The target is a DUF3846 domain-containing protein from Bacillus, possibly just one domain of it.

Target sequence: MSETIRLIQIDGKTAYIKEVPNTLESLKDLIGGGYLESFPFGFGFIGLCDEDGLMKELPKNPLGIAGLMIVSKYDSTRHGELGSLTDEDIEQIQSLIVQKGIHFLK

Starting nanobody, numbered sequentially along the chain: QVQLVESGGGLVQAGGSLRLSCAASGSISSLLSIGWYRQAPGKQRELVAVITLRGLELYADSVEGRSTISSDNAKNTVYLQLSSLKPEDTAVYYCNAEKRNPERIFEFYEYWGQGTQVTVSS

Here is the predicted structure of the unmutated complex.
Amino acid sequence: MSETIRLIQIDGKTAYIKEVPNTLESLKDLIGGGYLESFPFGFGFIGLCDEDGLMKELPKNPLGIAGLMIVSKYDSTRHGELGSLTDEDIEQIQSLIVQKGIHFLK
Amino acid sequence: QVQLVESGGGLVQAGGSLRLSCAASGSISSLLSIGWYRQAPGKQRELVAVITLRGLELYADSVEGRSTISSDNAKNTVYLQLSSLKPEDTAVYYCNAEKRNPERIFEFYEYWGQGTQVTVSS
Repeated sequence: MSETIRLIQIDGKTAYIKEVPNTLESLKDLIGGGYLESFPFGFGFIGLCDEDGLMKELPKNPLGIAGLMIVSKYDSTRHGELGSLTDEDIEQIQSLIVQKGIHFLK
Repeated sequence: QVQLVESGGGLVQAGGSLRLSCAASGSISSLLSIGWYRQAPGKQRELVAVITLRGLELYADSVEGRSTISSDNAKNTVYLQLSSLKPEDTAVYYCNAEKRNPERIFEFYEYWGQGTQVTVSS
């Protein structure tokens, strides 16, 4: 059983902090069950989304990403795996996404 | 291998505008992102703006509202338009690009230009 990681899920204009098993299956579930695509998010963060989201015509969020999206980071100490977002990372991501009208649900 | 060449820096008055260019040696459609960093004397390098293949555009708080990043795929060039320039914008501006690493889904190849100096006088 893999340990959990802390990441951000974006659904439309709402961001959620999630703790999930650090597995490909958990990541795929967070984006709606499709195949994952990764892309740079800026500031050293990684975006993840449905590889076919545009083709499936999933609704775009304010960042222009079709469907559900994850913001995460890699862990250089764990050879090719994602690491947990720190409180500082979450604060930084919040400042970037609030520019586009995306807010954490509280 | 991607080579990046910045241009468009120089001396400008406060309140003025400047357009920086970053020309890539290969097709920019093969890059996942192109962005701009800057480093002022005695400070750490900071991200200014980034644009991705999927159309994501992100700006640092310090330039949000007065900067625009854009691309011209036919010229393999990305631009950063800065307006309402302040002396605090004085820095070396670096172009950065990221490309997919086919062996590692969560890691990207990273490339840097040599930088172009922007100096804002009052």

Every structure and every change in binding described here is a computed prediction rather than a measurement.

The Y59→H variant is predicted to perform on par with the parent, which is the starting nanobody. Y59, in CDR2, makes a backbone hydrogen bond to Q99 on a target helix, whereas histidine only grazes target L96 and Q99. Elsewhere, binder R100 gains a salt bridge to target E37 and binder R54 leaves target I65. These shifts may offset one another, and the tyrosine stays.

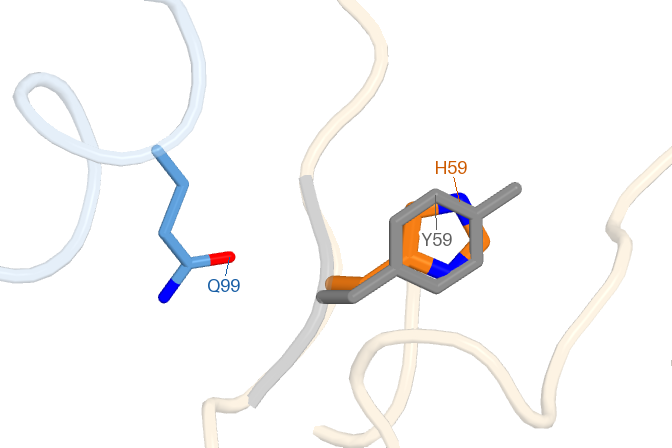
Y59→H beside target Q99, with the old side chain in gray, the new one in orange and target residues in blue. The close-ups each come from a single predicted structure, whose polar contacts are dashed; some don't hold up in repeat predictions, and the text doesn't count them.

With E98→K/I105→L, both in CDR3, predicted binding improves. Lysine at 98 lies against target P40 just as glutamate did, and leucine at 105 keeps the backbone hydrogen bond to target S38, so the contacts don't explain the gain. The charge reversal could suit an acidic target, or leucine could fit better, but we can't separate the two. This variant becomes the parent.

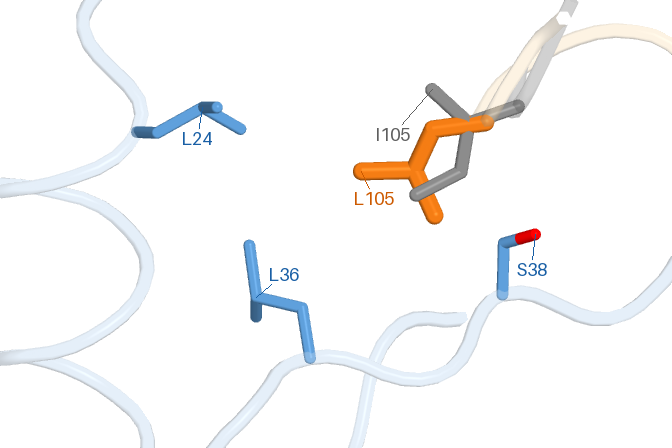
I105→L with target L24, L36 and S38.

The T52→I substitution in CDR2 enhances predicted affinity. Threonine only brushes target P40, while isoleucine settles against F39, P40 and F41, a hydrophobic stretch of strand. Trading a hydroxyl for more hydrocarbon probably covers that surface better. The loop adjusts too: binder L53 reaches F39, and binder E57 makes a backbone hydrogen bond to target K100. The gain comes even though binder R54 lets go of target E37 and I65, and binder L56 of F41. I52 is carried forward.

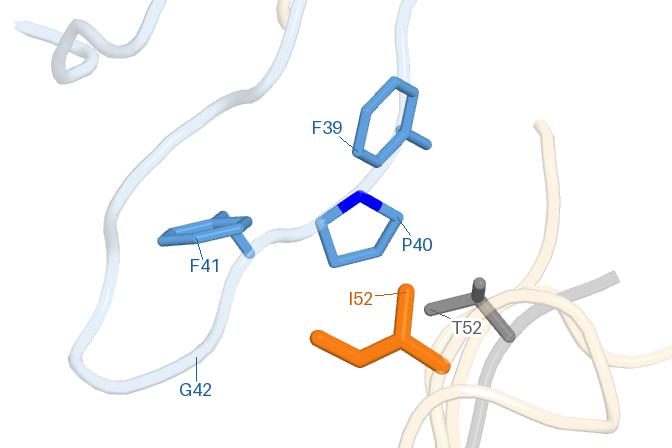
T52→I with target F39, P40, F41 and G42.

The L58→I/R100→K variant should bind about as well as the parent. In CDR2, residue 58 exchanges target F41 for F43 and L96. In CDR3, binder R100 has a salt bridge to target E37 and a hydrogen bond to the S38 backbone, and lysine holds neither. Binder E57 and Y59 also lose their backbone bonds, but R54 regains target E37, L56 regains F41, and R104 bonds to target H79. The interface seems to redistribute its contacts for no net benefit, so the parent is unchanged.

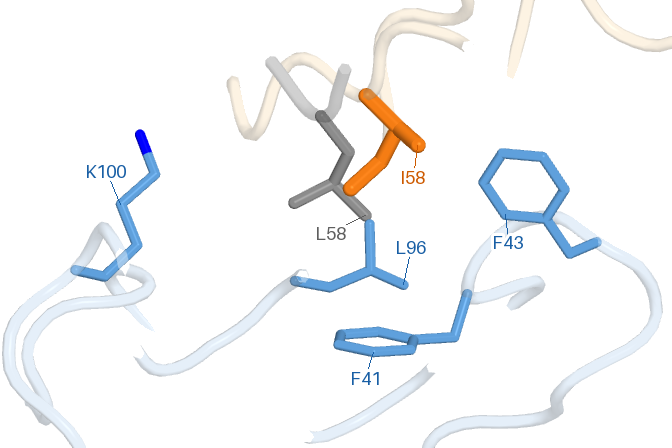
L58→I with target F41, F43, L96 and K100.

For I52→T/L105→I, the prediction is poorer performance than the parent. Both mutations restore starting residues. Threonine again gives up most of the contact with target F39 to F41, and binder L53 comes off F39. In the current parent, L105 also rests against target L36 and S38, whereas isoleucine keeps only the backbone bond. The loss agrees with what we saw for position 52 alone, though 105 may share in it. We keep I52 and L105.

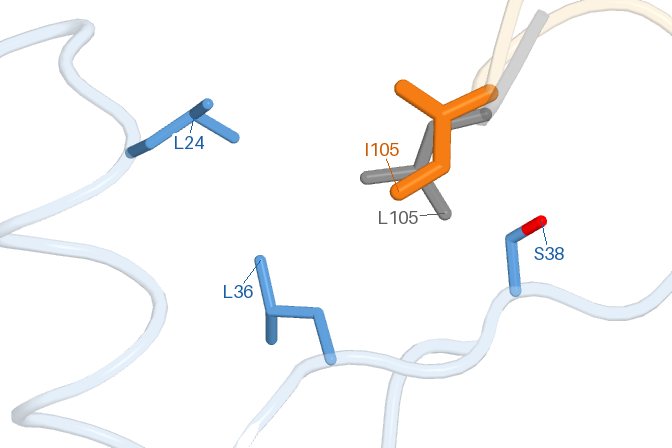
L105→I with target L24, L36 and S38.

With L32→F in CDR1, predicted binding deteriorates sharply. Leucine sits against target P40, in the middle of the interface, and with phenylalanine the complex can no longer be modelled reliably. That leaves no new contacts to inspect, but a plausible reading is that a rigid ring is too bulky here. Leucine stays.

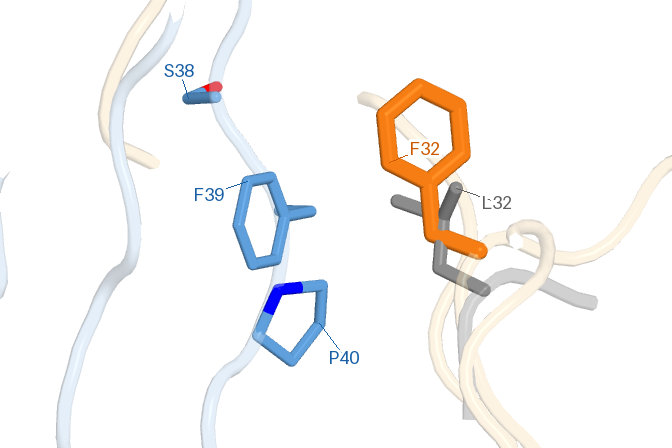
L32→F with target S38, F39 and P40.

The L58→F/F106→W pair greatly reduces predicted affinity. F58 keeps target F41 and adds L63, L96 and K100. In CDR3, F106 occupies a largely hydrophobic site formed by target L27, L48, E81 and L82. Tryptophan loses L48, picks up Y74 and hydrogen bonds to the G80 backbone. The added contacts evidently don't amount to a better fit. Either larger ring might strain the interface, and neither is kept.

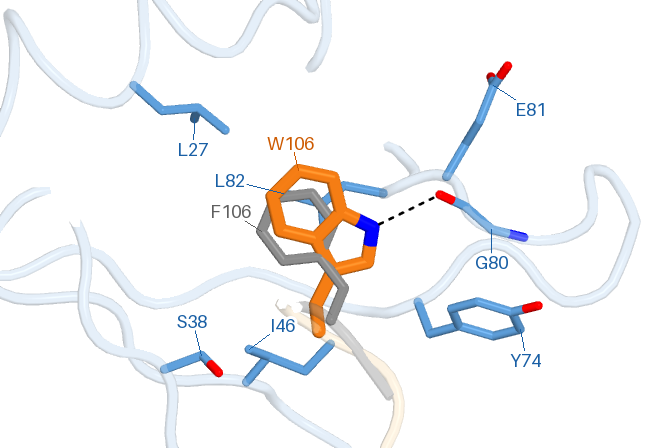
F106→W with target L27, S38, I46, Y74, G80, E81 and L82.

The L53→Y variant should hold the target about as tightly as the parent does. Leucine at this CDR2 position touches target F39. Tyrosine keeps that contact, extends to C49 and I65, and both touches and hydrogen bonds to E37, while binder L105 slips off target L36. The position has room for a ring, but filling it brings no clear return, so L53 remains.

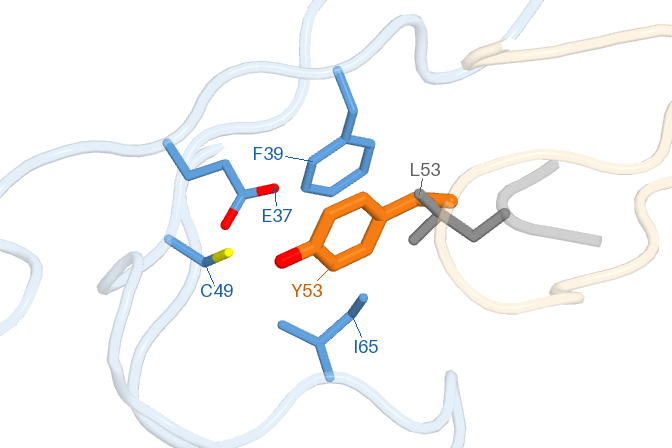
L53→Y with target E37, F39, C49 and I65.

The L105→A variant performs worse than the parent in the prediction. Alanine preserves the backbone hydrogen bond to target S38 but loses the side-chain contacts with L36 and S38, and nearby binder F108 loses target I46. Since this is a single mutation, it shows that the side chain at 105 matters, probably by covering the target strand and helping to seat CDR3. Leucine is retained.

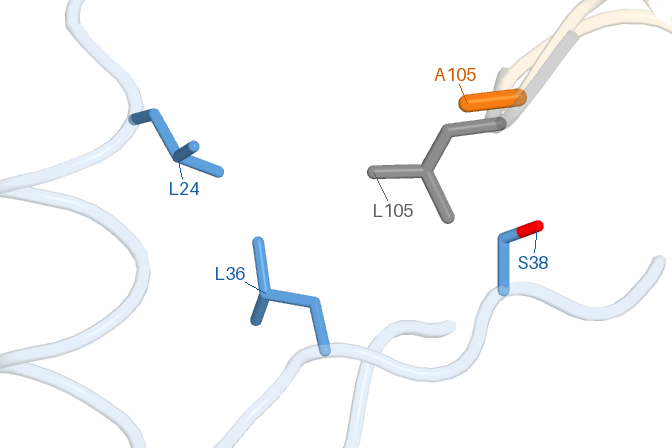
L105→A with target L24, L36 and S38.

For E57→M/F106→R/F108→Y, computed binding falls off steeply, and no trustworthy bound arrangement emerges. In the parent, E57 bonds to target K100 through the backbone, F106 fills its hydrophobic site, and F108 lies over target S38, F39, P40 and I46. Burying an arginine among leucines would be costly, and a hydroxyl at 108 might lack a partner. These are only suspicions, because all three changes arrive together. None is carried forward.

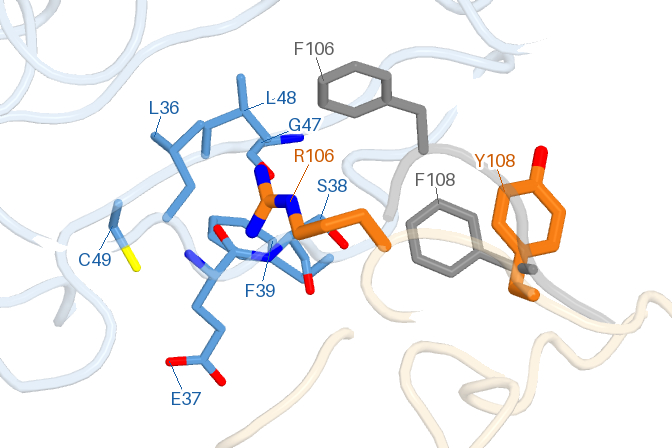
F106→R and F108→Y, laid onto the parent's pose, with target L36, E37, S38, F39, G47, L48 and C49.

Introducing L58→N/E107→D is predicted to cut affinity severely, again without a dependable model of the complex. L58 normally lies against target F41, and E107, in CDR3, both touches and hydrogen bonds to target Y74. Asparagine puts a polar amide against a hydrophobic surface, and aspartate may be too short to reach the tyrosine. Either could be responsible, and the parent stands.

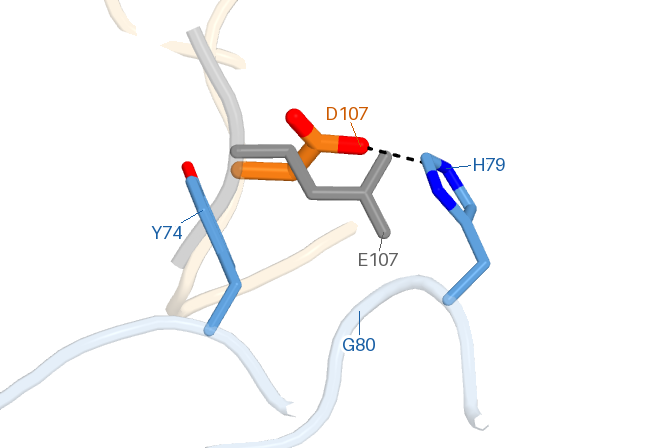
E107→D with target Y74, H79 and G80.

The S33→M/L58→F/L105→V variant should bind far less tightly than the parent. Methionine at 33, in CDR1, still touches target P40, but binder I52 no longer does, which suggests crowding. F58 contacts target F41 and L96, and V105 keeps only the backbone bond to S38. Both variants containing F58 have fared very badly, though each carries other mutations, so the ring is only a suspect. All three mutations are dropped.

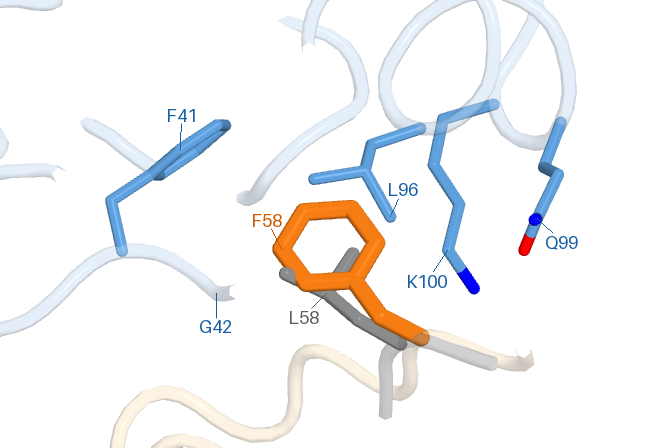
L58→F with target F41, G42, L96, Q99 and K100.

Against the target, L32→V is expected to do worse than the parent. Valine still reaches target P40, but binder S33 loses P40 and binder F108 loses target I46. New contacts from binder L56, R100 and R104 don't make up the difference. Taken with the phenylalanine result, this suggests that position 32 is sensitive to size and shape, with leucine the best fit of those tried. It stays.

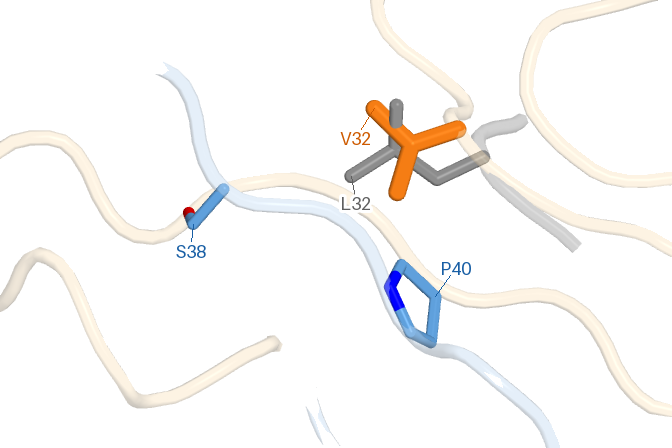
L32→V with target S38 and P40.

With R100→F in the binder, predicted binding declines. The salt bridge to target E37 and the hydrogen bond to the S38 backbone disappear, and phenylalanine finds no stable partner. Binder L105 also loses its side-chain contacts with target L36 and S38. Lysine lost the arginine's contacts too, without a net penalty, so positive charge near E37 may be what counts, although that variant also carried I58. Arginine is kept.

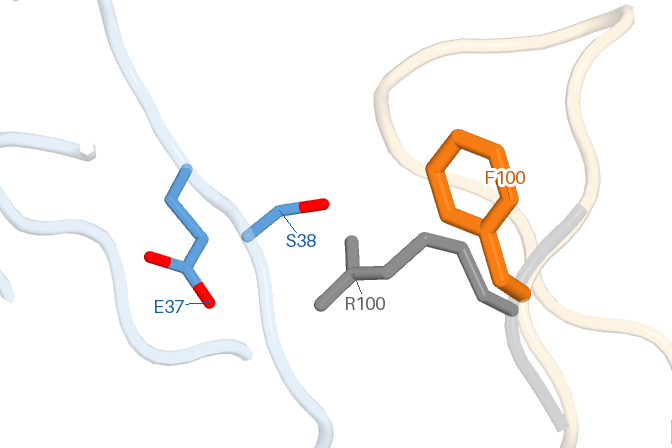
Binder R100→F with target E37 and S38.

The L53→K substitution is neutral for predicted affinity. Lysine keeps the contact with target F39, adds I65 and forms a salt bridge to E37, as does binder R54. Binder R100 already pairs with E37 in the parent, and exposed salt bridges compete with water, so further partners may add little. The parent is unchanged.

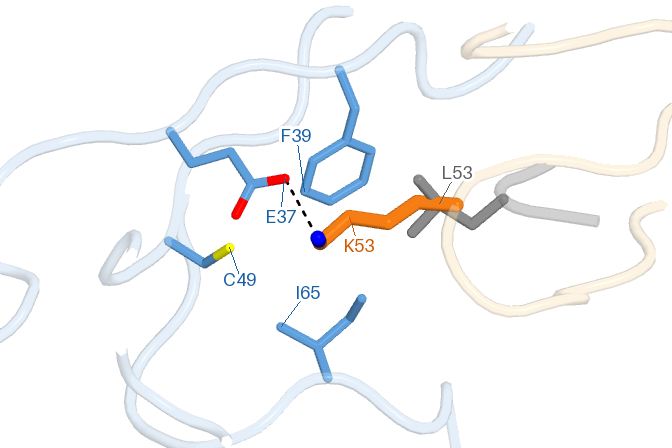
L53→K with target E37, F39, C49 and I65.

The L53→R variant should bind as well as the parent. Like lysine, arginine keeps leucine's contact with target F39, reaches I65 and pairs with E37, and here binder R104 also engages target H79. Leucine, tyrosine, lysine and arginine all touch F39 and all come out alike, so that shared contact may be most of what the position offers. L53 stays.

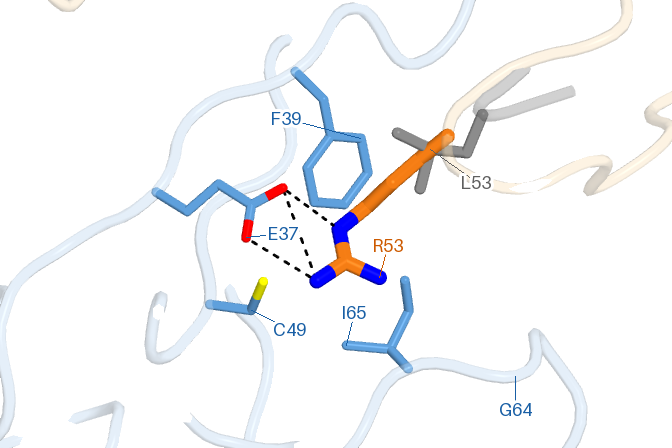
L53→R with target E37, F39, C49, G64 and I65.

The F106→I variant is modelled as a weaker performer than the parent. Isoleucine keeps target E81 and L82, picks up Y74 and G80, and makes a backbone hydrogen bond to Y74, but it loses L27 and L48. Tryptophan also lost L48, so phenylalanine's particular shape seems to be what reaches into this site. It is retained.

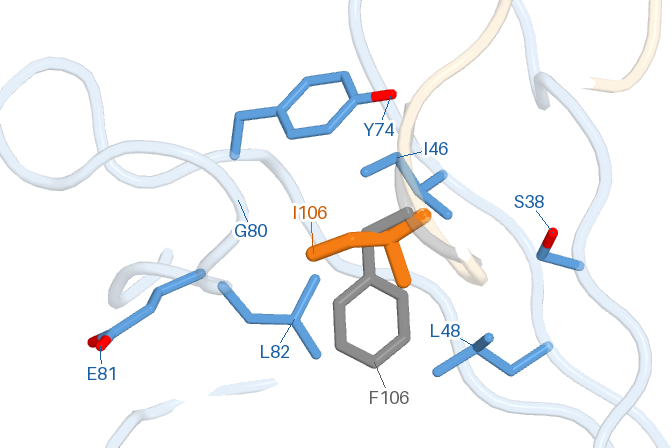
F106→I with target S38, I46, L48, Y74, G80, E81 and L82.

With G55→I/L56→I/P102→R, predicted binding improves. In CDR2, G55 has no lasting contact with the target, whereas isoleucine lies against G64. I56 keeps leucine's contact with target L63 and adds I65. Binder L58 also gains target L96, and R104 bonds to H79. Residue 102, in CDR3, makes no persistent contact as proline or as arginine. Better coverage of the target's L63 to I65 loop is the visible explanation, but added charge or altered CDR3 flexibility could contribute. All three mutations are kept.

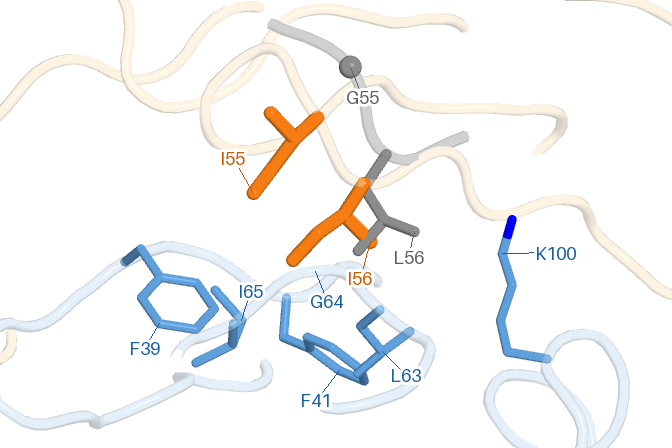
G55→I and L56→I with target F39, F41, L63, G64, I65 and K100.

This variant is the best of the run. It carries T52→I/G55→I/L56→I/E98→K/P102→R/I105→L, has a confidently modelled interface, and is predicted to bind far better than the starting nanobody.

Final sequence: QVQLVESGGGLVQAGGSLRLSCAASGSISSLLSIGWYRQAPGKQRELVAVIILRIIELYADSVEGRSTISSDNAKNTVYLQLSSLKPEDTAVYYCNAKKRNRERLFEFYEYWGQGTQVTVSS

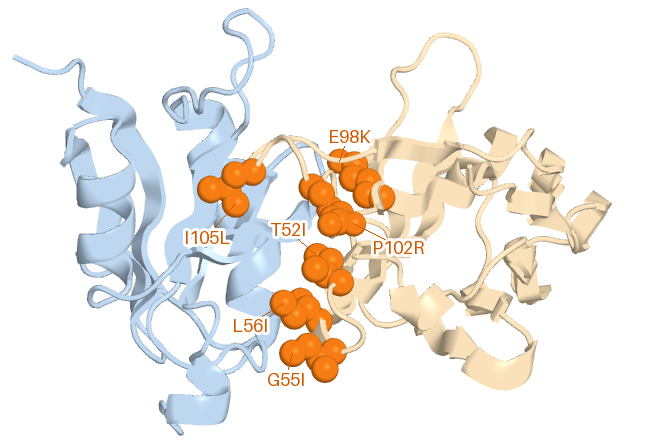
The whole final complex, with the target in pale blue, the binder in pale orange and the side chains that differ from the start as orange spheres.

The predictions favor a binder that covers the target's F39, P40 and F41 with well-fitted hydrophobic side chains. Isoleucine at binder position 52 is the clearest single gain, and leucine at 32 beats both a smaller and a larger residue. F108 and an aliphatic residue at 58 complete that patch, though neither was tested alone. Along CDR3, the predictions favor leucine at 105 against target L36 and S38, phenylalanine at 106 reaching target L48 and L82, and a positive residue at 100 near target E37 and S38. Isoleucines at 55 and 56 and basic residues at 98 and 102 belong to improved variants, but their individual contributions are unresolved.

The changes to avoid are resizing 32, trimming 105, putting isoleucine at 106 and putting phenylalanine at 100. Combinations that crowd the hydrophobic surfaces or place polar groups against them also do badly. Position 53 accepts varied long or bulky side chains, but extra hydrogen bonds and salt bridges there bring no predicted gain. On this target, the predictions reward a good hydrophobic fit more than additional polar contacts.